# Substitutions in a minibinder against an HPr family phosphocarrier protein

The target is an HPr family phosphocarrier protein from Clostridia incertae sedis.

Target sequence: MLKKTIVIRQEEGLSPRVAARLVRHAQSCACRLECAAPGGQISMKSLMGVLSLGLGCGESITLIADGEDEAAAMETMEALLTKEGEE

Starting binder sequence: HHKVKSAEQLELEAEAEELARIIDKQLQILAPKVKKLVAMERAMAILKAAGDFKQYRIVLRKYRRLHKIAMVREKKIMKLMKRRAAVRAKQ

Predicted complex (target, then binder):
Amino acid sequence: MLKKTIVIRQEEGLSPRVAARLVRHAQSCACRLECAAPGGQISMKSLMGVLSLGLGCGESITLIADGEDEAAAMETMEALLTKEGEE
Amino acid sequence: HHKVKSAEQLELEAEAEELARIIDKQLQILAPKVKKLVAMERAMAILKAAGDFKQYRIVLRKYRRLHKIAMVREKKIMKLMKRRAAVRAKQ
């Protein structure tokens, strides 16, 4: 199990477009991927869950990855959250 | 050092672009519904703390209906995203 706090560097924060990208990649991972939030954990594989976070640029998200591919999954999530304009 | 694209590659690229446009439109529909669901969750918490269970139950019924509609939309978006990924994998 890996737990990491990441500062969001996407200018638009967790906009609908960024959220969809996160969810698409999270759903390709075998491991459990969750975000620690007030009121409990939210699955990074749920588009509605990720959209509900409302996090902006400069805010932090704490991710929890637990499974066979947890290291690769965390690296992917961090890259998507911190690399601006990457396609 | 981009190579000249075949007619087949151009068709796949066009399909992926159309799917992206459709997905964006669907996200524009879903996002405000999710924002409203979050606001309803907060309203229900306030009503419950105030002991106004009559209004709490009214908001909860509306919340469940909107949540179901949003879940259907979410499933459609996920299916479209999977289809676009498959098209892009052929490029």
């Amino acid at each position: 199990m890996l737990k990491k706090t990441i500062v969001i560097r996407q200018e638009e924060g967790l906009s609908p477009r960024v959220a969809a990208r996160l969810v698409r990649h999270a759903q390709s991972c075998a491991c459990r991927l969750e975000c620690a939030a007030p009121g409990g954990q939210i699955s990074m594989k749920s588009l509605m869950g990720v959209l509900s976070l409302g996090l902006g640029c400069g805010e932090s998200i704490t991710l929890i990855a637990d499974g066979e591919d947890e290291a690769a999954a965390m690296e992917t999530m961090e890259a998507l959250l911190t690399k601006e304009g990457e396609e | 050092h981009h190579k000249v694209k075949s007619a087949e590659q151009l068709e796949l690229e066009a399909e992926a672009e159309e799917l992206a446009r459709i997905i964006d439109k669907q996200l524009q529909i879903l996002a405000p519904k999710v924002k409203k669901l979050v606001a309803m969750e907060r309203a229900m918490a306030i009503l419950k703390a105030a002991g106004d269970f009559k209004q709490y139950r009214i908001v909860l019924r509306k919340y469940r209906r909107l949540h179901k509609i949003a879940m259907v939309r979410e499933k459609k978006i996920m299916k479209l995203m999977k289809r676009r990924a498959a098209v892009r994998a052929k490029q």

Every structure and every effect on binding described here is a prediction model's best guess, presumably sensible but never measured.

## 1. Glu74Tyr

The first variant puts Glu74Tyr into the binder's second helix and ranks far worse than the starting design. Glutamate lies against target Leu47 and Met48 and hydrogen-bonds to their backbone. With tyrosine, the binder adopts a different pose, in which the new side chain bonds to the backbone of target Leu14 and rests on Leu14, Ser15 and Pro16. The ring probably does not fit the original site. The starting sequence remains the working design.

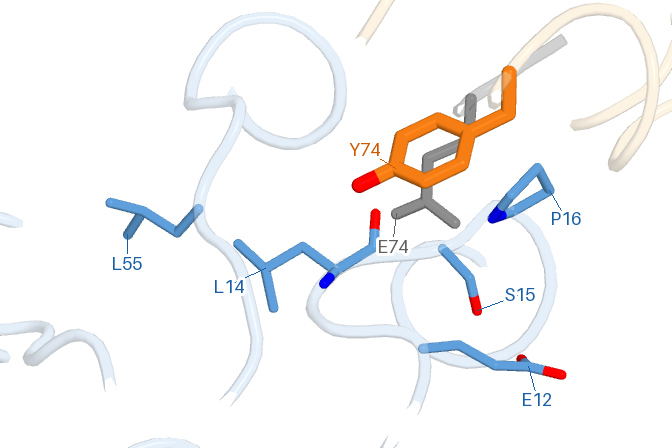
Glu74Tyr with the old binder overlaid on the new pose, showing the old side chain in gray, the new one in orange and target residues, including Leu14, Ser15 and Pro16, in blue. Here and below, any dashes link polar atoms that lie close in one sampled model; the description keeps to bonds found in a majority of the models.

## 2. Leu27Ala and Glu74Met

Together, Leu27Ala and Glu74Met come out far behind in the prediction. Binder Leu27, on the first helix, normally covers target Pro16, Ala20 and Leu47. Alanine offers much less nonpolar surface, and methionine cannot reproduce glutamate's hydrogen bonds. The variant has no reliable pose, however, so neither substitution can be singled out.

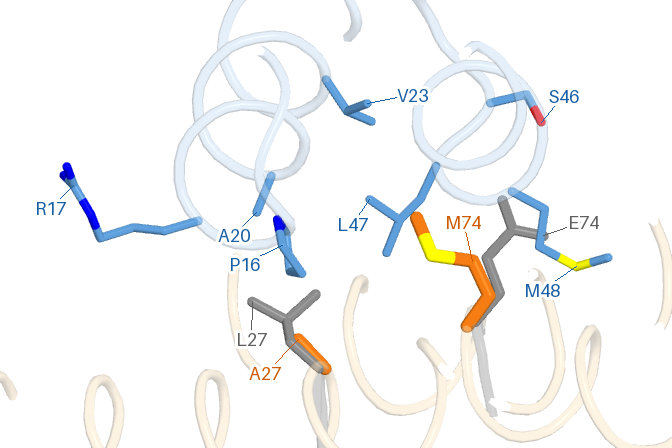
Leu27Ala and Glu74Met overlaid on the earlier pose, near target Pro16, Ala20, Leu47 and Met48.

## 3. Leu27Met and His67Glu

The variant carrying Leu27Met and His67Glu is predicted to bind more weakly. Methionine keeps leucine's partners and adds target Ala19 and Leu51, but glutamate at 67 gives up histidine's contact with target Met48. Binder Arg84 also approaches target Arg24, bringing positive charges together. The lost packing or the repulsion may outweigh methionine's longer reach.

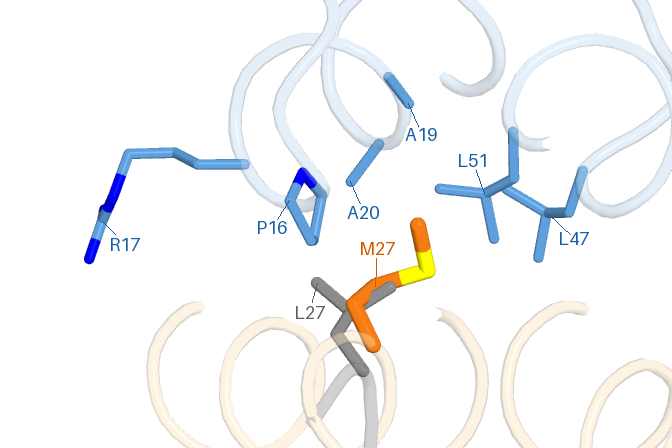
Leu27Met beside target Pro16, Ala19, Ala20, Leu47 and Leu51.

## 4. Val34Ile and Glu74Asp

Pairing Val34Ile with Glu74Asp is computed to be strongly unfavorable. Isoleucine touches target Met48, Leu51 and Ser52, just as valine does. The shorter aspartate keeps only its packing against target Met48, losing Leu47 and the backbone hydrogen bonds. Extra bulk on one helix and less reach on the other may disturb the fit, but their effects are not separated.

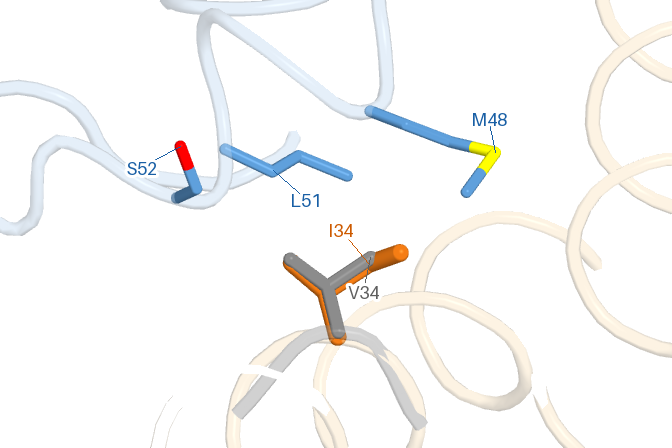
Val34Ile with target Met48, Leu51 and Ser52.

## 5. Met81Glu

Met81Glu, in the second helix, is predicted to improve binding. Methionine rests on target Ala20 and Arg24, whereas glutamate both lies along Arg24 and forms a salt bridge with it. Nearby, binder Met78 and Lys82 gain contact with that arginine, and Lys82 hydrogen-bonds to target Gln27. Matching the charge appears to outweigh some lost packing on target Leu47 and Met48. This variant becomes the working design.

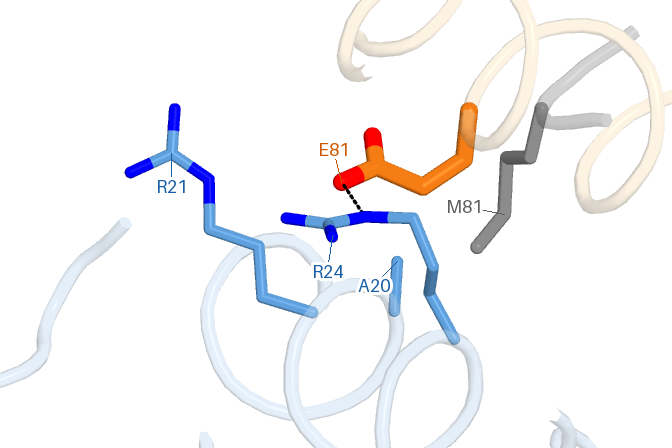
Met81Glu beside target Ala20, Arg21 and Arg24.

## 6. Met78Leu

With Met78Leu, the binder ranks far worse than the new working design. Methionine extends from the second helix to target Val23, Arg24 and Leu47, while leucine only grazes Gln27. Binder His67 and Met71 also lose target Met48. Although both side chains are hydrophobic, this patch seems to need methionine's long, flexible shape.

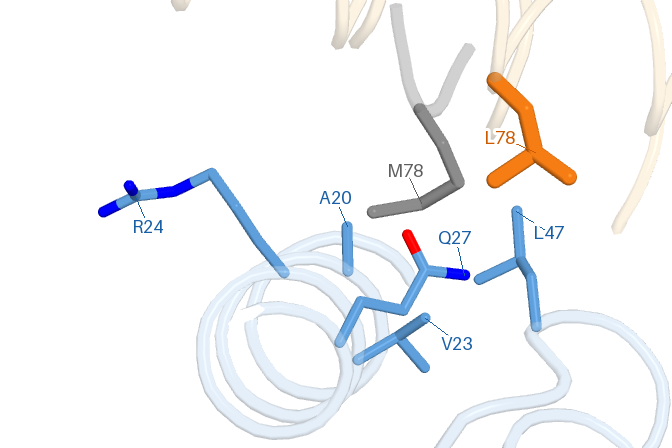
Met78Leu among target Val23, Arg24, Gln27 and Leu47.

## 7. Glu81Trp

Glu81Trp is predicted to impair binding severely. Tryptophan trades the salt bridge to target Arg24 for contacts with Ala20, Val23 and Leu47. Meanwhile binder Met78 loses target Val23, suggesting that the large ring competes for a surface its neighbor already fills.

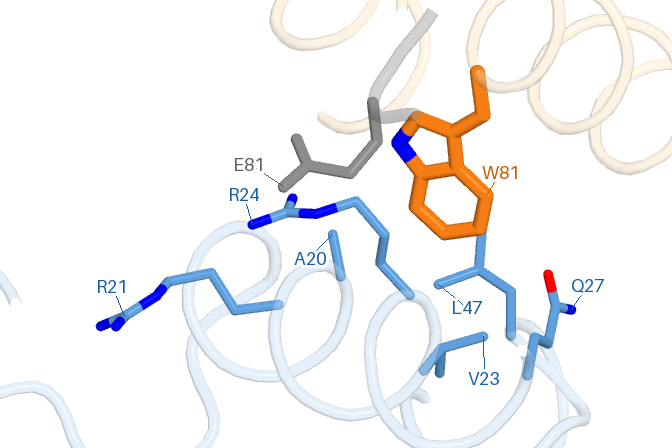
Glu81Trp with target Ala20, Val23, Arg24 and Leu47.

## 8. Val34Phe

In the first helix, Val34Phe comes out behind in the prediction. Phenylalanine retains target Met48 and Leu51 and exchanges Ser52 for Leu47. However, binder Leu30 loses target Leu47 and Leu51, and binder Leu27 loses target Ala20. Here too, a larger side chain seems to win contacts at its neighbors' expense.

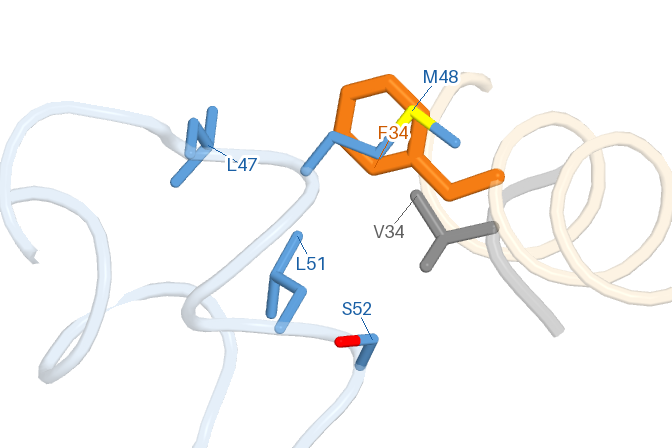
Val34Phe beside target Leu47, Met48, Leu51 and Ser52.

## 9. Glu74Ala and Glu81Met

Combining Glu74Ala with the reversion Glu81Met leaves predicted binding about the same. Alanine touches target Leu47 and Met48 without glutamate's hydrogen bonds, and methionine lies against target Ala20, Arg21 and Arg24 without a salt bridge. Since glutamate at 81 ranks above methionine in variant 5, alanine may be compensating, though it is not tested alone. The working design keeps both glutamates.

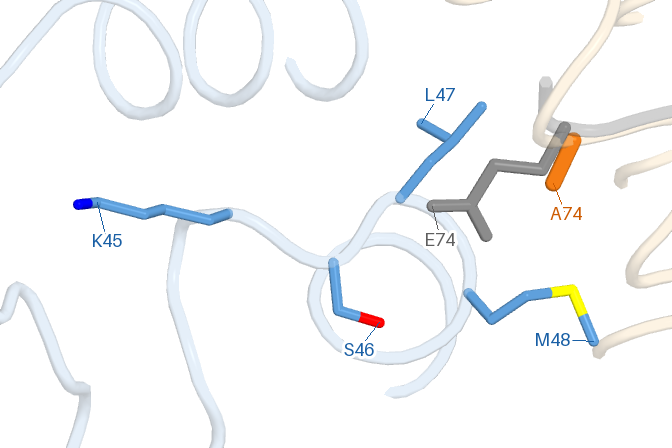
Glu74Ala with target Lys45, Ser46, Leu47 and Met48.

## 10. Asp24Trp and Leu27Trp

A variant with Asp24Trp and Leu27Trp ranks far worse. In the working design, binder Asp24 just brushes target Arg17, and binder Leu27 sits on target Pro16 and Ala20. Tryptophans a helical turn apart may be too bulky here, but the pose is too uncertain to assign them contacts.

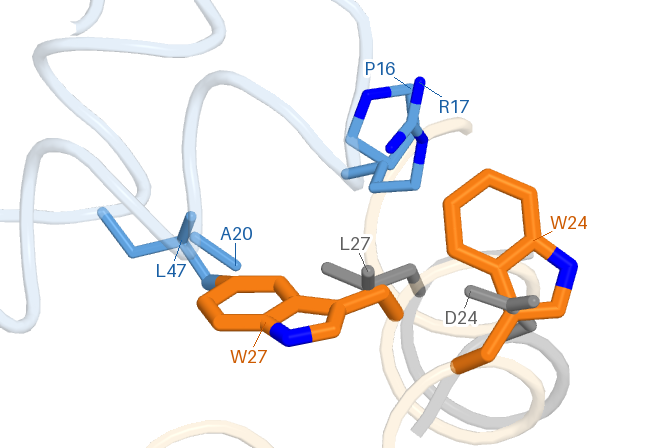
Asp24Trp and Leu27Trp with target Pro16, Arg17, Ala20 and Leu47.

## 11. Lys82Arg

Lys82Arg makes little difference to the prediction. Arginine preserves the positive charge on the second helix and the packing against target Arg24, but drops lysine's contact and hydrogen bond with target Gln27. That bond therefore seems dispensable. The working design retains lysine.

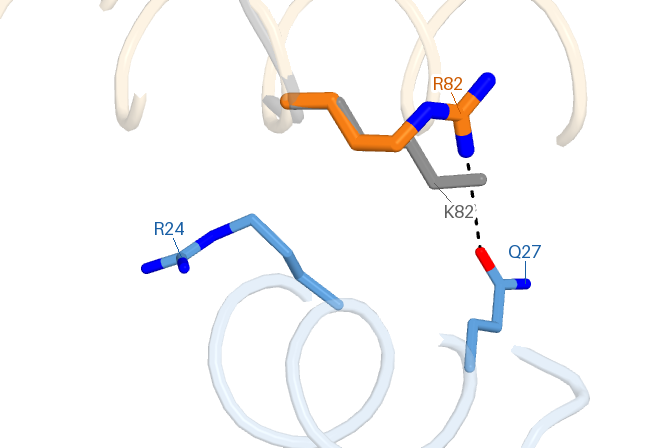
Lys82Arg beside target Arg24 and Gln27.

## 12. Glu41Phe and Ala70Gly

Glu41Phe with Ala70Gly comes out ahead in the prediction. Glutamate at 41, on the first helix, has no lasting contact, but phenylalanine reaches target Ala37, Gly39, Gly40, Ile42 and Leu53. Such a patch of nonpolar side chains and exposed glycine backbone suits an aromatic ring. Position 70, on the second helix, only skims target Met48 before and after.

Packing also moves along the first helix: binder Leu37 gains target Met48 and Ser52, while binder Leu30 exchanges target Leu47 and Leu51 for Met48. The ring's contacts offer a plausible explanation, but the gain belongs to the pair, and both substitutions join Met81Glu in the working design.

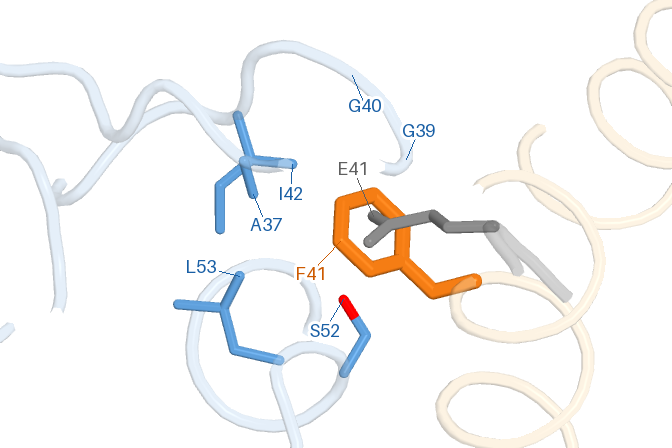
Glu41Phe with the old binder overlaid on the new pose, near target Ala37, Gly39, Gly40, Ile42 and Leu53.

## 13. Tyr56Ser and Glu74Tyr

The binder is predicted to bind much more weakly with Tyr56Ser and Glu74Tyr. Serine loses the hydrogen bond that binder Tyr56 makes to the backbone of target Gly39. At 74, tyrosine touches only target Leu47, giving up glutamate's backbone bonds and its contacts with Ser46 and Met48. This agrees with the poor fit inferred in variant 1, although either substitution could contribute.

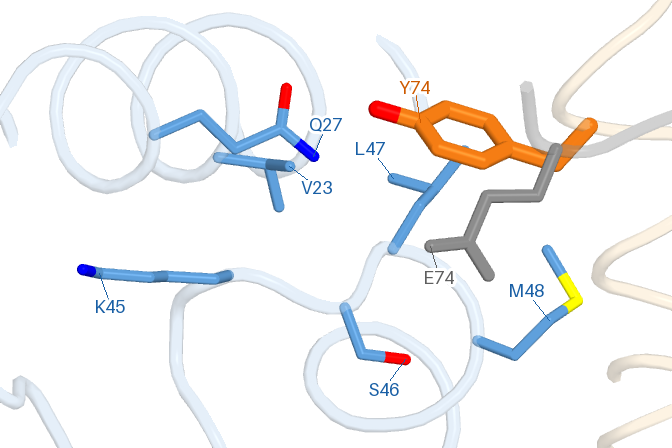
Glu74Tyr with target residues including Ser46, Leu47 and Met48.

## 14. Tyr63Phe and His67Glu

Tyr63Phe and His67Glu, both in the second helix, rank about level with the working design. Phenylalanine loses the hydroxyl that bonds to target Ser52, but still touches that residue and adds Ile42. Glutamate preserves histidine's hydrogen bond to target Ser46 while losing Met48. These exchanges may be minor or may cancel, and neither is carried forward.

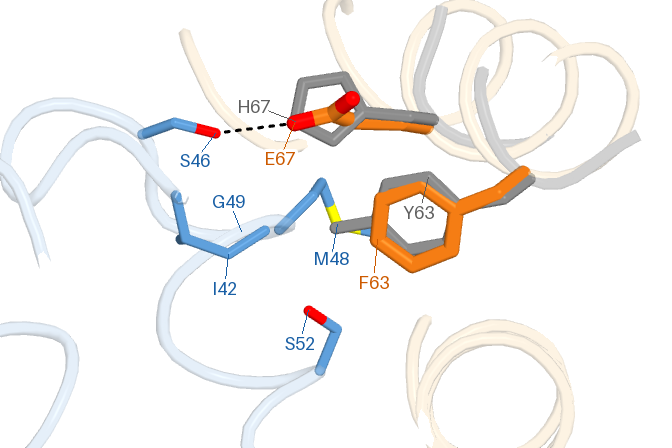
Tyr63Phe and His67Glu near target Ile42, Ser46, Met48 and Ser52.

## 15. Leu37Ile and Ala45Met

The first-helix pair Leu37Ile and Ala45Met is computed to be unfavorable. Each position keeps its target partners, Met48 and Ser52 for 37 and Pro38 for 45. Their neighbors rearrange, however: binder Phe41 loses target Gly39 and Gly40 while gaining Ser52, and binder Met44 also loses Gly39. The ring may be seated less well, a cost that a new bond from binder Lys48 to the backbone of target Pro38 apparently does not repay.

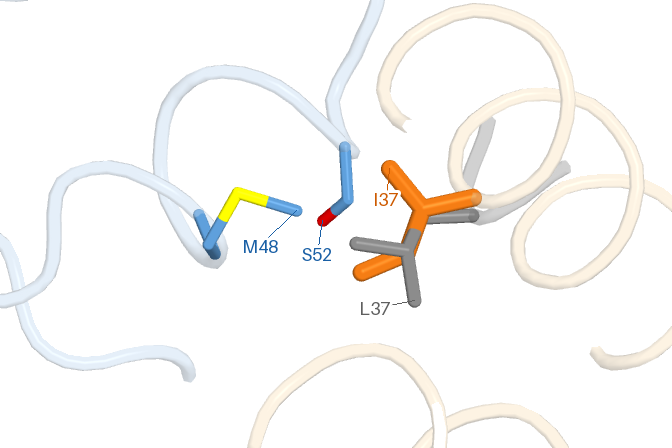
Leu37Ile beside target Met48 and Ser52.

## 16. Glu74Asp

On its own, Glu74Asp is computed to be roughly neutral. Aspartate no longer touches target Ser46, but keeps the packing and backbone bonds at Leu47 and Met48, and binder Arg88 gains a salt bridge with target Glu87. Aspartate misses those backbone bonds in variant 4, so its reach appears to depend on the surrounding sequence. Glutamate stays in the working design.

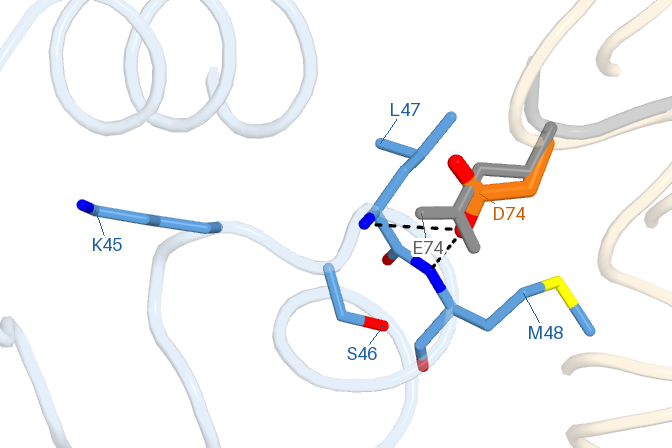
Glu74Asp with target Lys45, Ser46, Leu47 and Met48.

## 17. Glu74Ser

Predicted binding also holds about steady with Glu74Ser. Serine rests against target Leu47 and Met48 without bonding to their backbone, and binder Leu37 loses target Met48. As with alanine in variant 9, fitting the space seems to matter more than making the hydrogen bonds. The substitution is not adopted.

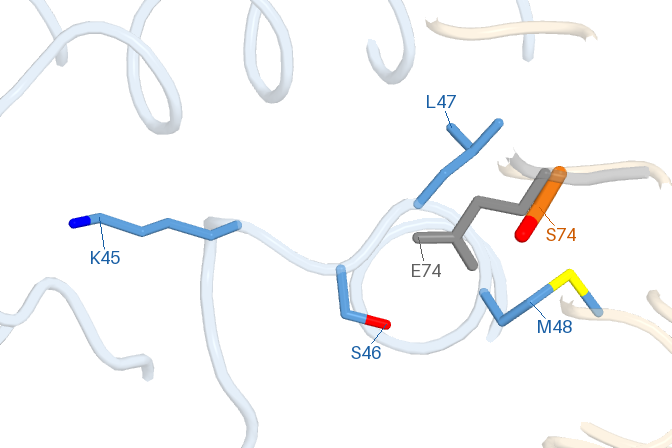
Glu74Ser beside target Lys45, Ser46, Leu47 and Met48.

## 18. Leu27Thr and Arg42Leu

Leu27Thr together with Arg42Leu falls far behind in the prediction. Threonine still touches target Pro16, but leucine at 42 loses arginine's hydrogen bond to the backbone of target Gly54 and finds no stable partner. The pose shifts, separating binder Leu37, Val38 and Phe41 from target Ser52, Gly54 and Ala37, respectively. Either original residue may help position the first helix, and both are retained.

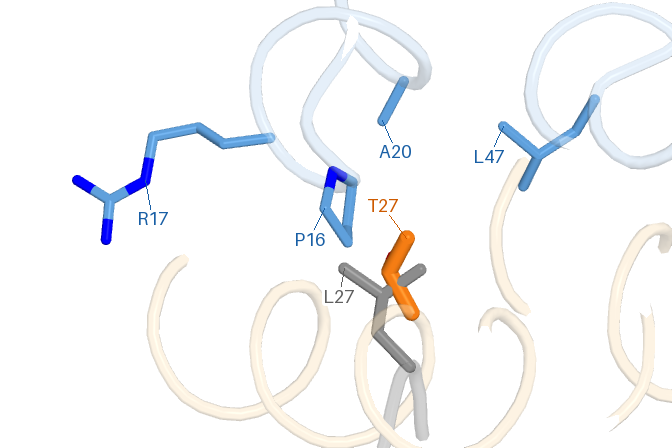
Leu27Thr with target Pro16, Arg17, Ala20 and Leu47.

## What this target wants from a binder

The best design is variant 12, which carries Glu41Phe, Ala70Gly and Met81Glu. It ranks far better than the starting design, and its interface is predicted with confidence.

Final binder sequence: HHKVKSAEQLELEAEAEELARIIDKQLQILAPKVKKLVAMFRAMAILKAAGDFKQYRIVLRKYRRLHKIGMVREKKIMKLEKRRAAVRAKQ

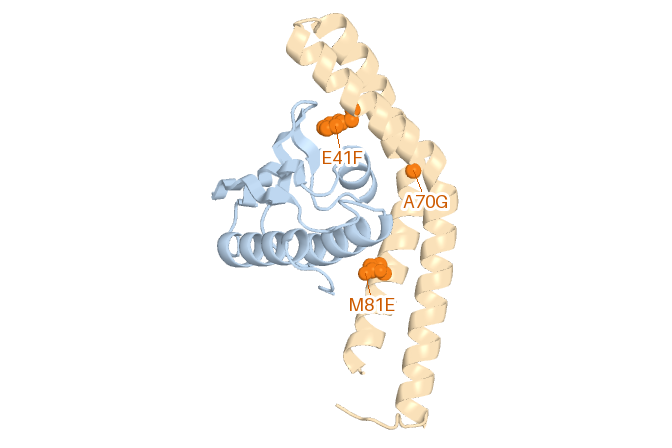
The whole final complex, with the target in pale blue, the binder in pale orange and the side chains that differ from the start as orange spheres.

The predictions favor a first helix that lays nonpolar side chains along the target: binder Leu27 on target Pro16, and binder Leu30, Val34, Leu37 and Val38 across target Met48, Leu51 and Ser52. Binder Phe41, tested only with Gly70, extends this surface to the patch around target Gly40, Ile42 and Leu53. Nearby, binder Arg42 and Tyr56 donate hydrogen bonds to the target backbone, though their individual value is untested.

On the second helix, the predictions favor a flexible methionine at 78, reaching target Val23 and Leu47, and a glutamate at 81, pairing with target Arg24. Position 74 needs to fit against target Leu47 and Met48, where glutamate, aspartate and serine rank alike in the final background. The binder also tolerates arginine at 82, and phenylalanine at 63 together with glutamate at 67.

The predictions argue against large rings at the already occupied positions 34, 74 and 81, and against leucine at 78. Every variant replacing binder Leu27 also ranks worse, although always with a second substitution. Overall, added bulk appears most promising where it reaches uncovered target surface, and least promising where the binder already fits closely.